Interviewer: The target is a gene transfer agent family protein, possibly just one domain of it.

Its sequence: MSDAPTHRQFFGDTERNFRLKPELVTELERITGAGIGGLSRRFFAGDFRHAELLGVIRLGLIGGGEDPETAAALIDAYAAPRPLMELYPIAVGILEVLMFGKVSTDEE

The starting 84-residue minibinder: QSVIEAYKEVYKATMKVRPPLQKKIKKKIDEKYDEKIEEAEDGEEKKELKKEKADALLKADNALHAIFTFIRLFFYNLLVALAQ

The predicted pose of the binder on its target:
């Protein structure tokens, strides 16, 4: 089991963990049809489909510890009805820790 | 490739700046609410103020994350444009 880097922020009604473990990266590539490197660069450039945005957040929730049915319900309740620019920093945060890891600081 | 490495450096730099700023913002929110909570005369008013403080802290954390995210993305897209 990989200890993929975790992005943590308030989402919906509580703070939640988002993490794209290796098997979830593979699943994200399958459902989007894009390689993770290219998908991440498109996100950083603001070029993403709605389903890709929601997919990154949903799979991040699953990797963060939510079962798949709960993750889907959280998307329906707290992501799907929200403005895209509110969701975008969440998805970017997930992809940033995936791509770059956590910045090592003594102050953690 | 080289643009993505520059983005990584911006990411690292902004992640070092964020914690001290976050502490200053938390201090201001604490100062705004703590006197009001102390002075509240009934339990329902006090409970409502504590909820408002908790919500303000969570919203501030998300806003700070979003601000730094957009700063980093601005630099990334500027670098992409300059590399063309």
């Amino acid at each position: 089991m990989s200890d993929a880097p975790t992005h943590r922020q308030f989402f919906g009604d509580t703070e939640r963990n988002f993490r794209l473990k290796p098997e979830l990266v593979t699943e994200l590539e399958r459902i989007t049809g894009a390689g993770i490197g290219g998908l991440s660069r498109r996100f950083f450039a603001g070029d993403f489909r709605h389903a890709e945005l929601l997919g990154v957040i949903r799979l991040g929730l699953i990797g963060g510890g939510e079962d798949p049915e709960t993750a889907a319900a959280l998307i329906d309740a707290y992501a799907a009805p929200r403005p895209l620019m509110e969701l975008y920093p969440i998805a970017v945060g997930i992809l940033e820790v995936l791509m770059f890891g956590k910045v090592s600081t003594d102050e953690e | 490739q080289s643009v993505i490495e520059a983005y990584k450096e911006v990411y690292k730099a902004t992640m070092k700046v964020r914690p001290p700023l976050q502490k200053k913002i938390k201090k201001k929110i604490d100062e705004k609410y703590d006197e009001k909570i102390e002075e509240a005369e009934d339990g329902e008013e006090k409970k409502e103020l504590k909820k408002e403080k908790a919500d303000a802290l969570l919203k501030a954390d998300n806003a700070l994350h979003a601000i730094f995210t957009f700063i980093r993305l601005f630099f990334y897209n500027l670098l992409v444009a300059l590399a063309q």

Where does it sit?

Designer: Binder helix 1 lies along the target's Phe44, Glu96, Phe100 and Val103. Helix 2 runs from the target's Gln9 and Phe10 strand across Pro89, Tyr88 and Val92 to Phe44. All structures and binding effects here are computed, with nothing measured in an assay.

Interviewer: Substitutions are in the binder, and the residues they touch are the target's. Take Lys8Gly, Tyr11Phe and Asn62Asp. Lys8 rests on Phe100, Tyr11 on Glu96, Phe100 and Val103, and Asn62 hydrogen-bonds to Gln9 and Phe10's backbone.

Designer: Predicted affinity holds steady. Phe11 keeps the same partners, while Gly8 and Asp62 only graze the target, so the lost contacts seem dispensable.

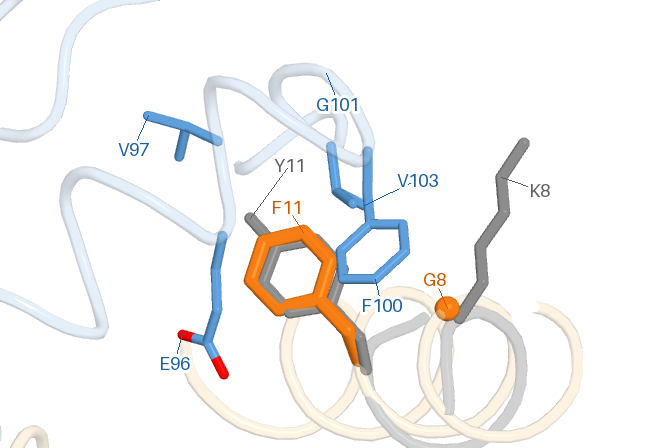
Tyr11Phe and Lys8Gly near Glu96, Phe100 and Val103, with old side chains gray, new ones orange and target residues blue. Throughout, dashed lines are the polar contacts of just the one model drawn; the discussion ignores those that don't recur across predictions.

Interviewer: What about Tyr11Phe, Met15Tyr and Leu58Lys? Met15 has no steady partner; Leu58 touches Phe10 and Glu15.

Designer: The calculation has no preference. Tyr15 reaches Val103 and Lys58 retains Phe10, but small losses along helix 1 may offset the added contact.

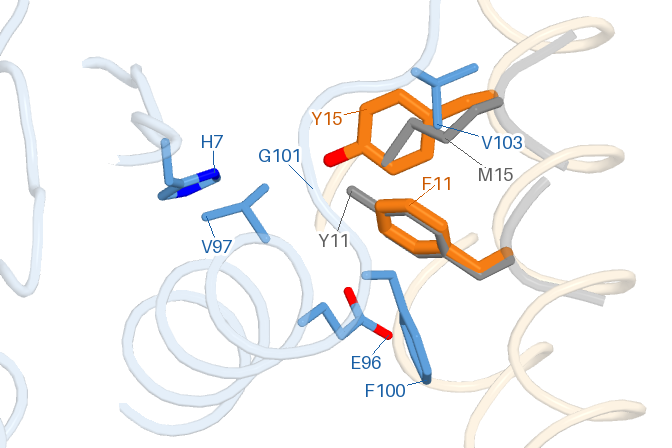
Tyr11Phe and Met15Tyr near Phe100 and Val103.

Interviewer: And Ala66Leu with Arg72Lys? Ala66 sits against Pro89; Arg72 forms a salt bridge with Glu96.

Designer: Predicted affinity decreases sharply. Lys72 keeps the bridge and Leu66 reaches Met85, but the binder shifts and helix 1 loses aromatic contacts. Leucine may be too bulky here.

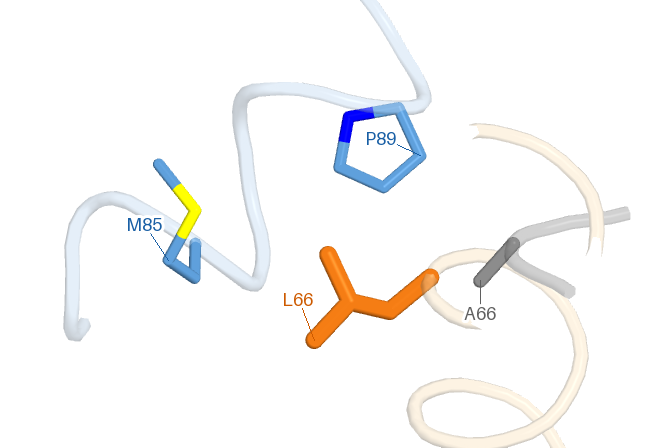
Ala66Leu beside Met85 and Pro89.

Interviewer: Consider Ile4Met and His65Ile. Ile4 touches Phe44 and Phe100. His65 meets His7 and Pro89, hydrogen-bonding to Gln9 and Pro89's backbone.

Designer: This mutant is a better predicted binder and becomes the working design. Met4 touches Phe100 and Ile65 leans on Gln9. The contacts, which thin out, don't explain the gain, and neither substitution can take sole credit.

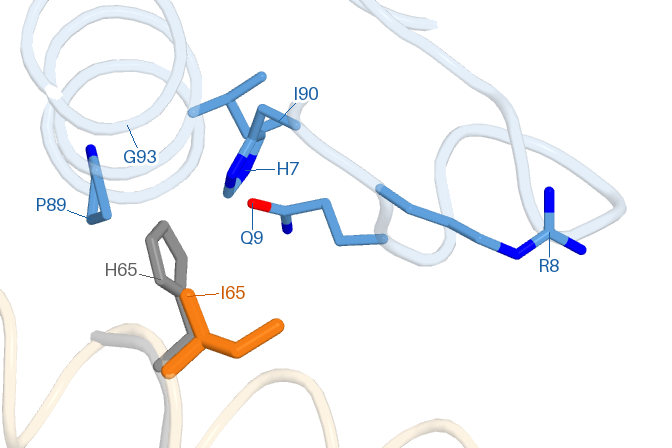
His65Ile near His7, Gln9 and Pro89.

Interviewer: What of Tyr7Met, Leu73Ile and Tyr76Glu? All three old residues touch Phe44. Tyr7 also meets Phe100 and hydrogen-bonds to Glu96; Leu73 also meets Tyr88 and Val92.

Designer: They are strongly disfavored by the calculation. The binder moves, Met7 has no stable contact, Ile73 retains only Phe44, and Glu76 lands against Phe100. The hydrophobic cluster around Phe44 probably comes apart.

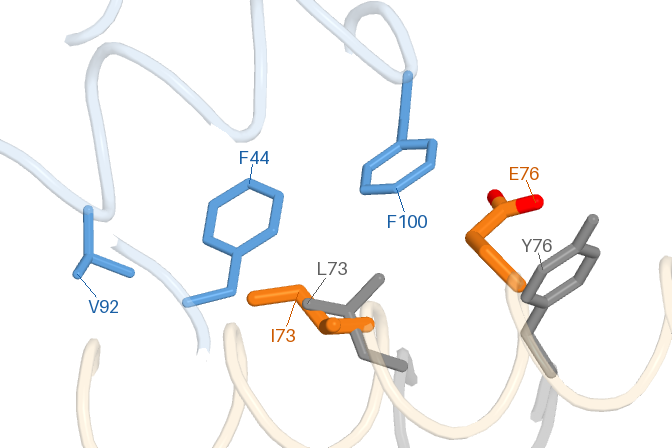
Leu73Ile and Tyr76Glu near Phe44 and Phe100, with the old binder overlaid on the new pose.

Interviewer: How about Tyr11Phe with Leu58Trp? In the working design, Leu58 touches only Phe10.

Designer: Predicted affinity barely moves. Phe11 adds Val97, and Trp58 spreads over the target's Phe10, Phe11, Gly12, Tyr78 and Arg82. Broader contact evidently doesn't guarantee a gain.

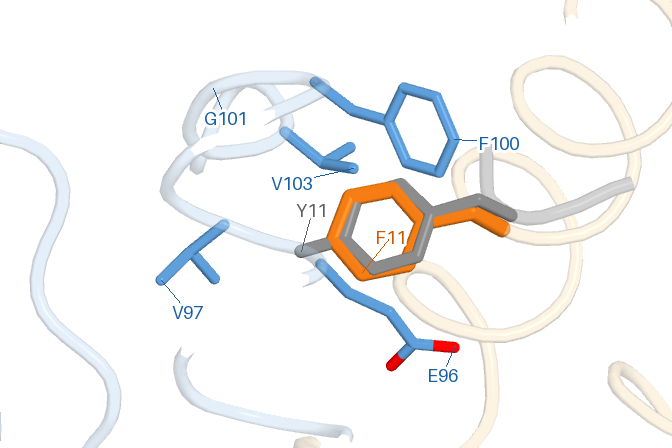
Tyr11Phe near Glu96, Val97 and Phe100.

Interviewer: And Lys8Ser with Leu58Tyr, replacing residues on Phe100 and Phe10?

Designer: It is an equivalent predicted binder. Ser8 still touches Phe100, and Tyr58 keeps Phe10 while hydrogen-bonding to Arg82. That bond may merely replace bonds to water.

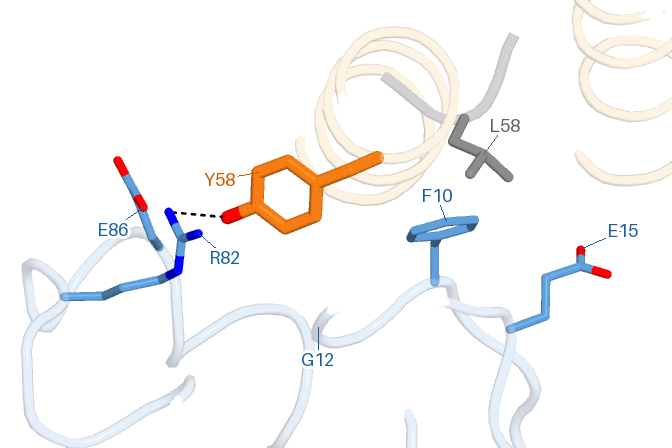
Leu58Tyr near Phe10 and Arg82.

Interviewer: Take Phe70Trp and Leu73Thr. Phe70 covers Met85, Tyr88 and Pro89, while Leu73 spans Phe44, Tyr88 and Val92.

Designer: The calculation is indifferent. Trp70 just brushes Met85, and Thr73 keeps Phe44 and Tyr88. The binder's Met4 gains Arg41 and Phe44, perhaps compensating.

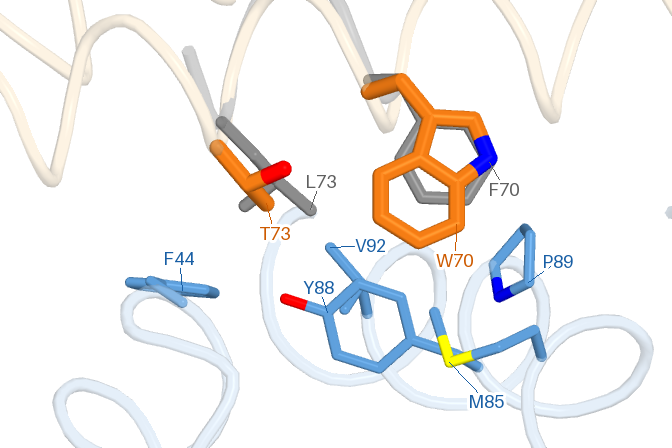
Leu73Thr and Phe70Trp near Phe44, Met85 and Tyr88.

Interviewer: What about Lys8Phe, Tyr11Phe and Leu73Trp? The first two positions share Phe100; Leu73 adjoins Phe44.

Designer: That makes a much poorer predicted binder. Both phenylalanines keep the old partners, but Trp73 abandons its hydrophobic patch for Ala45, and the binder's Asn77 loses its hydrogen bond to Phe44's backbone. The large ring probably doesn't fit.

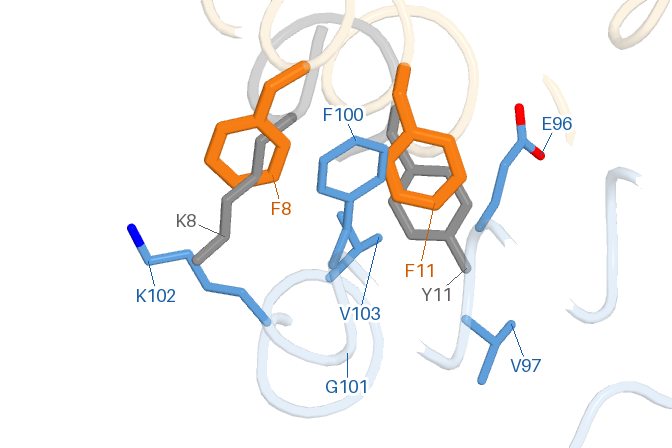
Tyr11Phe and Lys8Phe near Phe100 and Val103.

Interviewer: And Leu58Ser, Asn62His and Tyr76Glu? Leu58 and Asn62 touch Phe10, Asn62 also bonds to Gln9, and Tyr76 rests on Phe44.

Designer: Predicted affinity decreases steeply. Ser58 and His62 stay on Phe10, though the Gln9 bond goes. Glu76 slips to Ala45, and the binder's Leu73 loses Phe44 and Val92. A carboxylate is likely a poor substitute for a ring against Phe44.

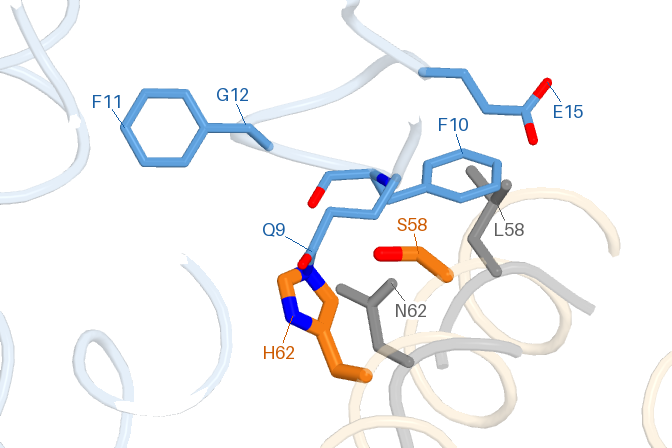
Asn62His and Leu58Ser near Gln9 and Phe10.

Interviewer: How do Ala66Pro and Leu73Tyr fare, replacing residues on Pro89 and the Phe44 patch?

Designer: The calculation disfavors them. Pro66 still meets Pro89, but proline can distort a helix. Tyr73 trades Phe44 and Val92 for Ala45 and Gly46, again suggesting too little room for a ring.

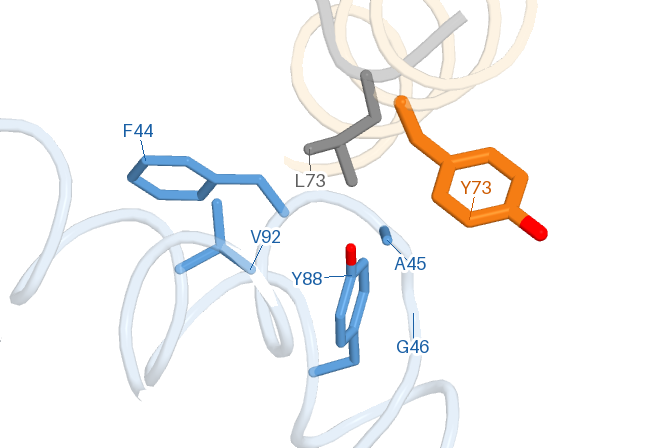
Leu73Tyr near Phe44, Ala45 and Tyr88.

Interviewer: Consider Pro19Asp, Phe70Trp and Tyr76Gln. Pro19 has no steady contact, Phe70 covers Met85, Tyr88 and Pro89, and Tyr76 touches Phe44.

Designer: The result is a poorer predicted binder. Asp19 hydrogen-bonds to Thr105, Trp70 holds only Met85, and Gln76 moves to Ala45. Since Trp70 is tolerated alongside Thr73, I suspect the loss of Tyr76's ring.

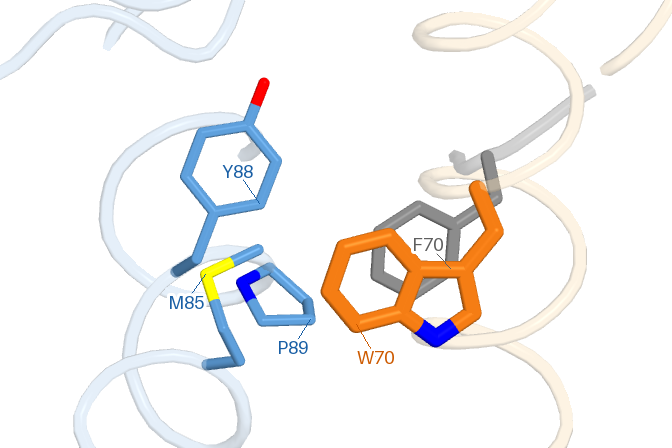
Phe70Trp near Met85, Tyr88 and Pro89.

Interviewer: What of Asp61Thr, Ala66Leu and Arg72Val? Asp61 lies near the like-charged Glu15, Ala66 touches Pro89, and Arg72 pairs with Glu96.

Designer: Predicted affinity decreases greatly. Thr61 meets Gln9, Leu66 meets Tyr88 and Pro89, and Val72 loses the salt bridge. The binder shifts, as in the earlier Leu66 mutant, so crowding may compound the lost charge pair.

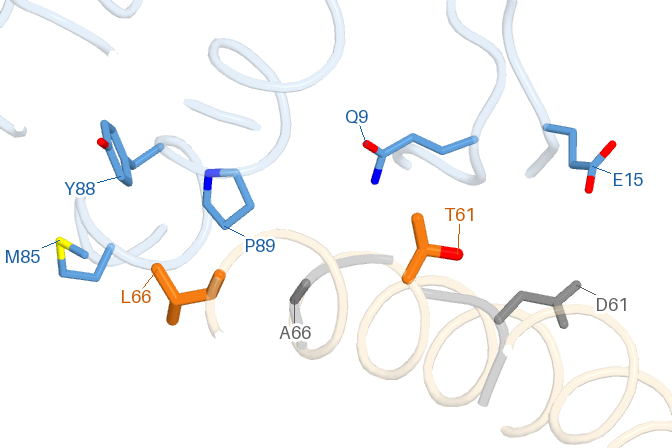
Ala66Leu and Asp61Thr near Gln9, Tyr88 and Pro89.

Interviewer: And Tyr11Leu, Asn62Tyr and Asn77Met? Tyr11 lies on Glu96, Phe100 and Val103. Asn62 bonds to Gln9 and Phe10's backbone, Asn77 to Phe44's backbone.

Designer: This mutant is heavily disfavored by the calculation. Leu11 keeps its neighbors, while Tyr62 touches Phe10 and Met77 touches Ala45, without those hydrogen bonds. Other mutants tolerate losing the bonds at either position, so added bulk or the missing ring at 11 may matter more.

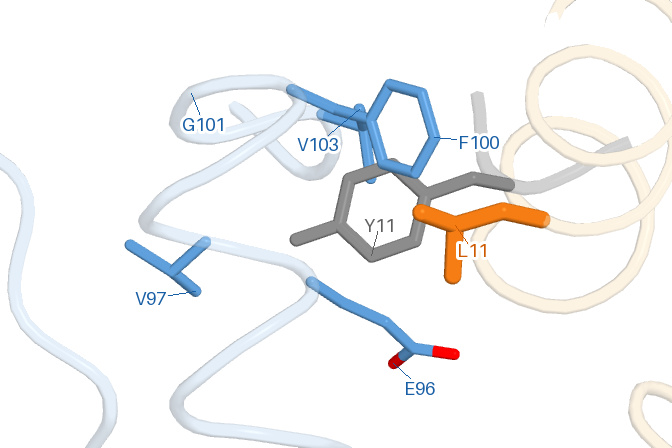
Tyr11Leu near Glu96, Phe100 and Val103.

Interviewer: Take Tyr7Lys, Lys8Asn and Tyr11Ala. All three old residues touch Phe100, and both tyrosines meet Glu96.

Designer: It is a far poorer predicted binder, and the model cannot place it reliably. Losing both rings plausibly strips helix 1 of its hold.

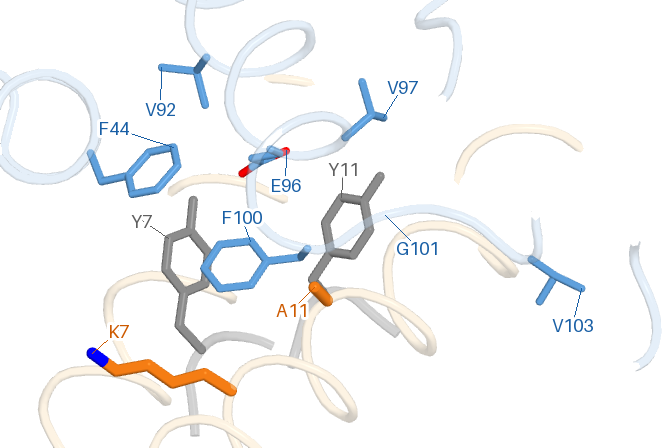
Tyr11Ala and Tyr7Lys near Phe44, Glu96 and Phe100.

Interviewer: What about Lys8Gly, Leu58Trp and Asn62Ser? Lys8 touches Phe100, Leu58 touches Phe10, and Asn62 bonds to Gln9 and Phe10's backbone.

Designer: Predicted affinity increases, making this the working design. Trp58 covers the target's Phe10, Phe11, Gly12, Tyr78 and Arg82, while Gly8 and Ser62 hardly make contact. Gly8 and Trp58 each appear in earlier neutral mutants, so the combination may matter, perhaps with small Ser62 letting the tryptophan settle.

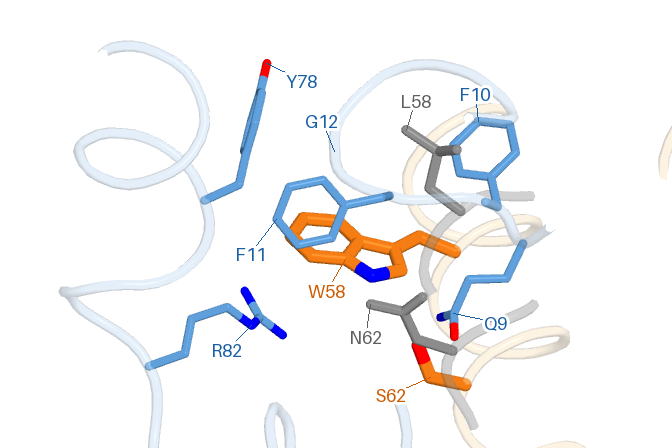
Leu58Trp and Asn62Ser near Gln9, Phe10, Tyr78 and Arg82, with the old binder overlaid on the new pose.

Interviewer: And Tyr11Phe with Asp61Ser? Tyr11 keeps its usual partners, and Asp61 now rests on Phe10, hydrogen-bonding to its backbone.

Designer: Predicted affinity is essentially unchanged. The binder's Phe11 swaps Val103 for Val97, and Ser61 only skims Phe10, so that hydrogen bond seems to contribute little.

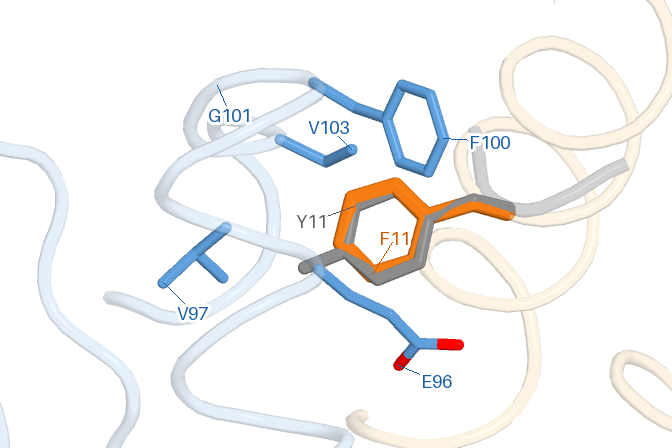
Tyr11Phe beside Val97, Phe100 and Val103.

Interviewer: How about Tyr11Trp and Ala66Val, at the Phe100 and Pro89 contacts?

Designer: The pair is disfavored by the calculation. Trp11 adds Val97, Gly101 and Lys102. Val66 stays on Pro89, but the binder's Phe70 loses it. Branched valine may crowd that spot, though the tryptophan could also be responsible.

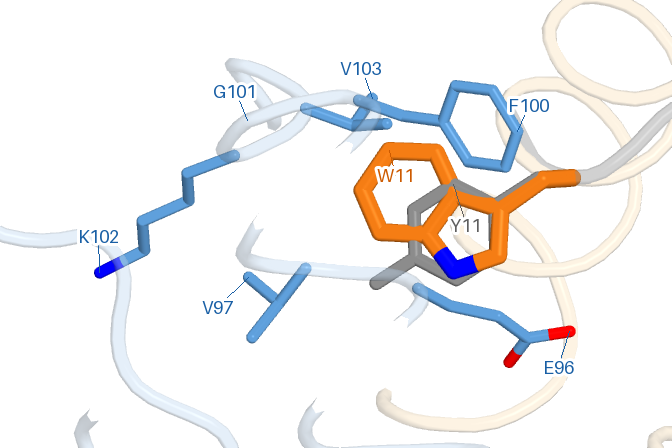
Tyr11Trp near Phe100, Gly101 and Lys102.

Interviewer: Consider Tyr11Phe, Ala54Ile and Ile65Val. Tyr11 touches Glu96, Phe100 and Val103, Ala54 touches Phe10, and Ile65 touches Gln9.

Designer: The calculation finds little difference. The binder's Phe11 again swaps Val103 for Val97, Ile54 adds Asp13, and Val65 keeps Gln9. These modest hydrophobic changes seem to preserve the fit.

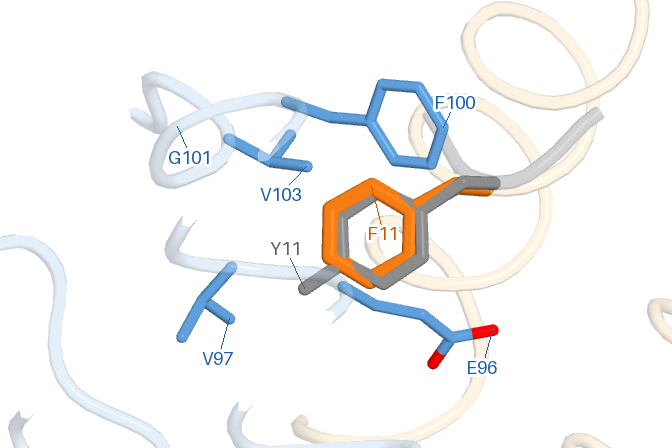
Tyr11Phe near Glu96, Val97 and Phe100.

Interviewer: Which design comes out best overall?

Designer: The one carrying Ile4Met, Lys8Gly, Leu58Trp, Asn62Ser and His65Ile. It is a far better predicted binder than the start, with a confidently modelled interface.

Its sequence: QSVMEAYGEVYKATMKVRPPLQKKIKKKIDEKYDEKIEEAEDGEEKKELKKEKADALWKADSALIAIFTFIRLFFYNLLVALAQ

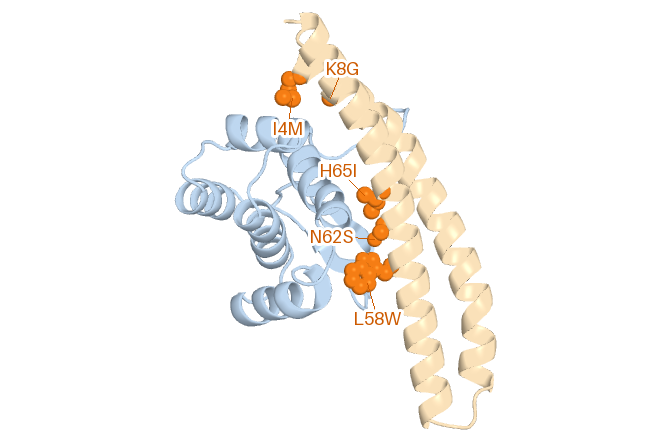
The final complex, target pale blue and binder pale orange, with side chains that differ from the start as orange spheres.

Interviewer: So what does this target want from a binder?

Designer: Every mutant combines substitutions, so single positions are inferences. The predictions favor covering the target's Phe44 and Phe100 with the binder's Met4, Tyr7, Tyr76, and tyrosine or phenylalanine at 11. They favor Arg72 opposite the target's Glu96, small Ala66 against Pro89, and a compact side chain at 73, leucine or even threonine, beside Phe44 and Tyr88.

At the target's Gln9 and Phe10 strand, they favor binder Trp58 together with Ser62, and isoleucine or valine at 65. Binder positions 8 and 61 tolerate small residues. The changes to avoid, by these predictions, are bulk or proline at 66, rings at 62 or 73, polar replacements for Tyr76, and loss of the aromatic side chains at 7 and 11.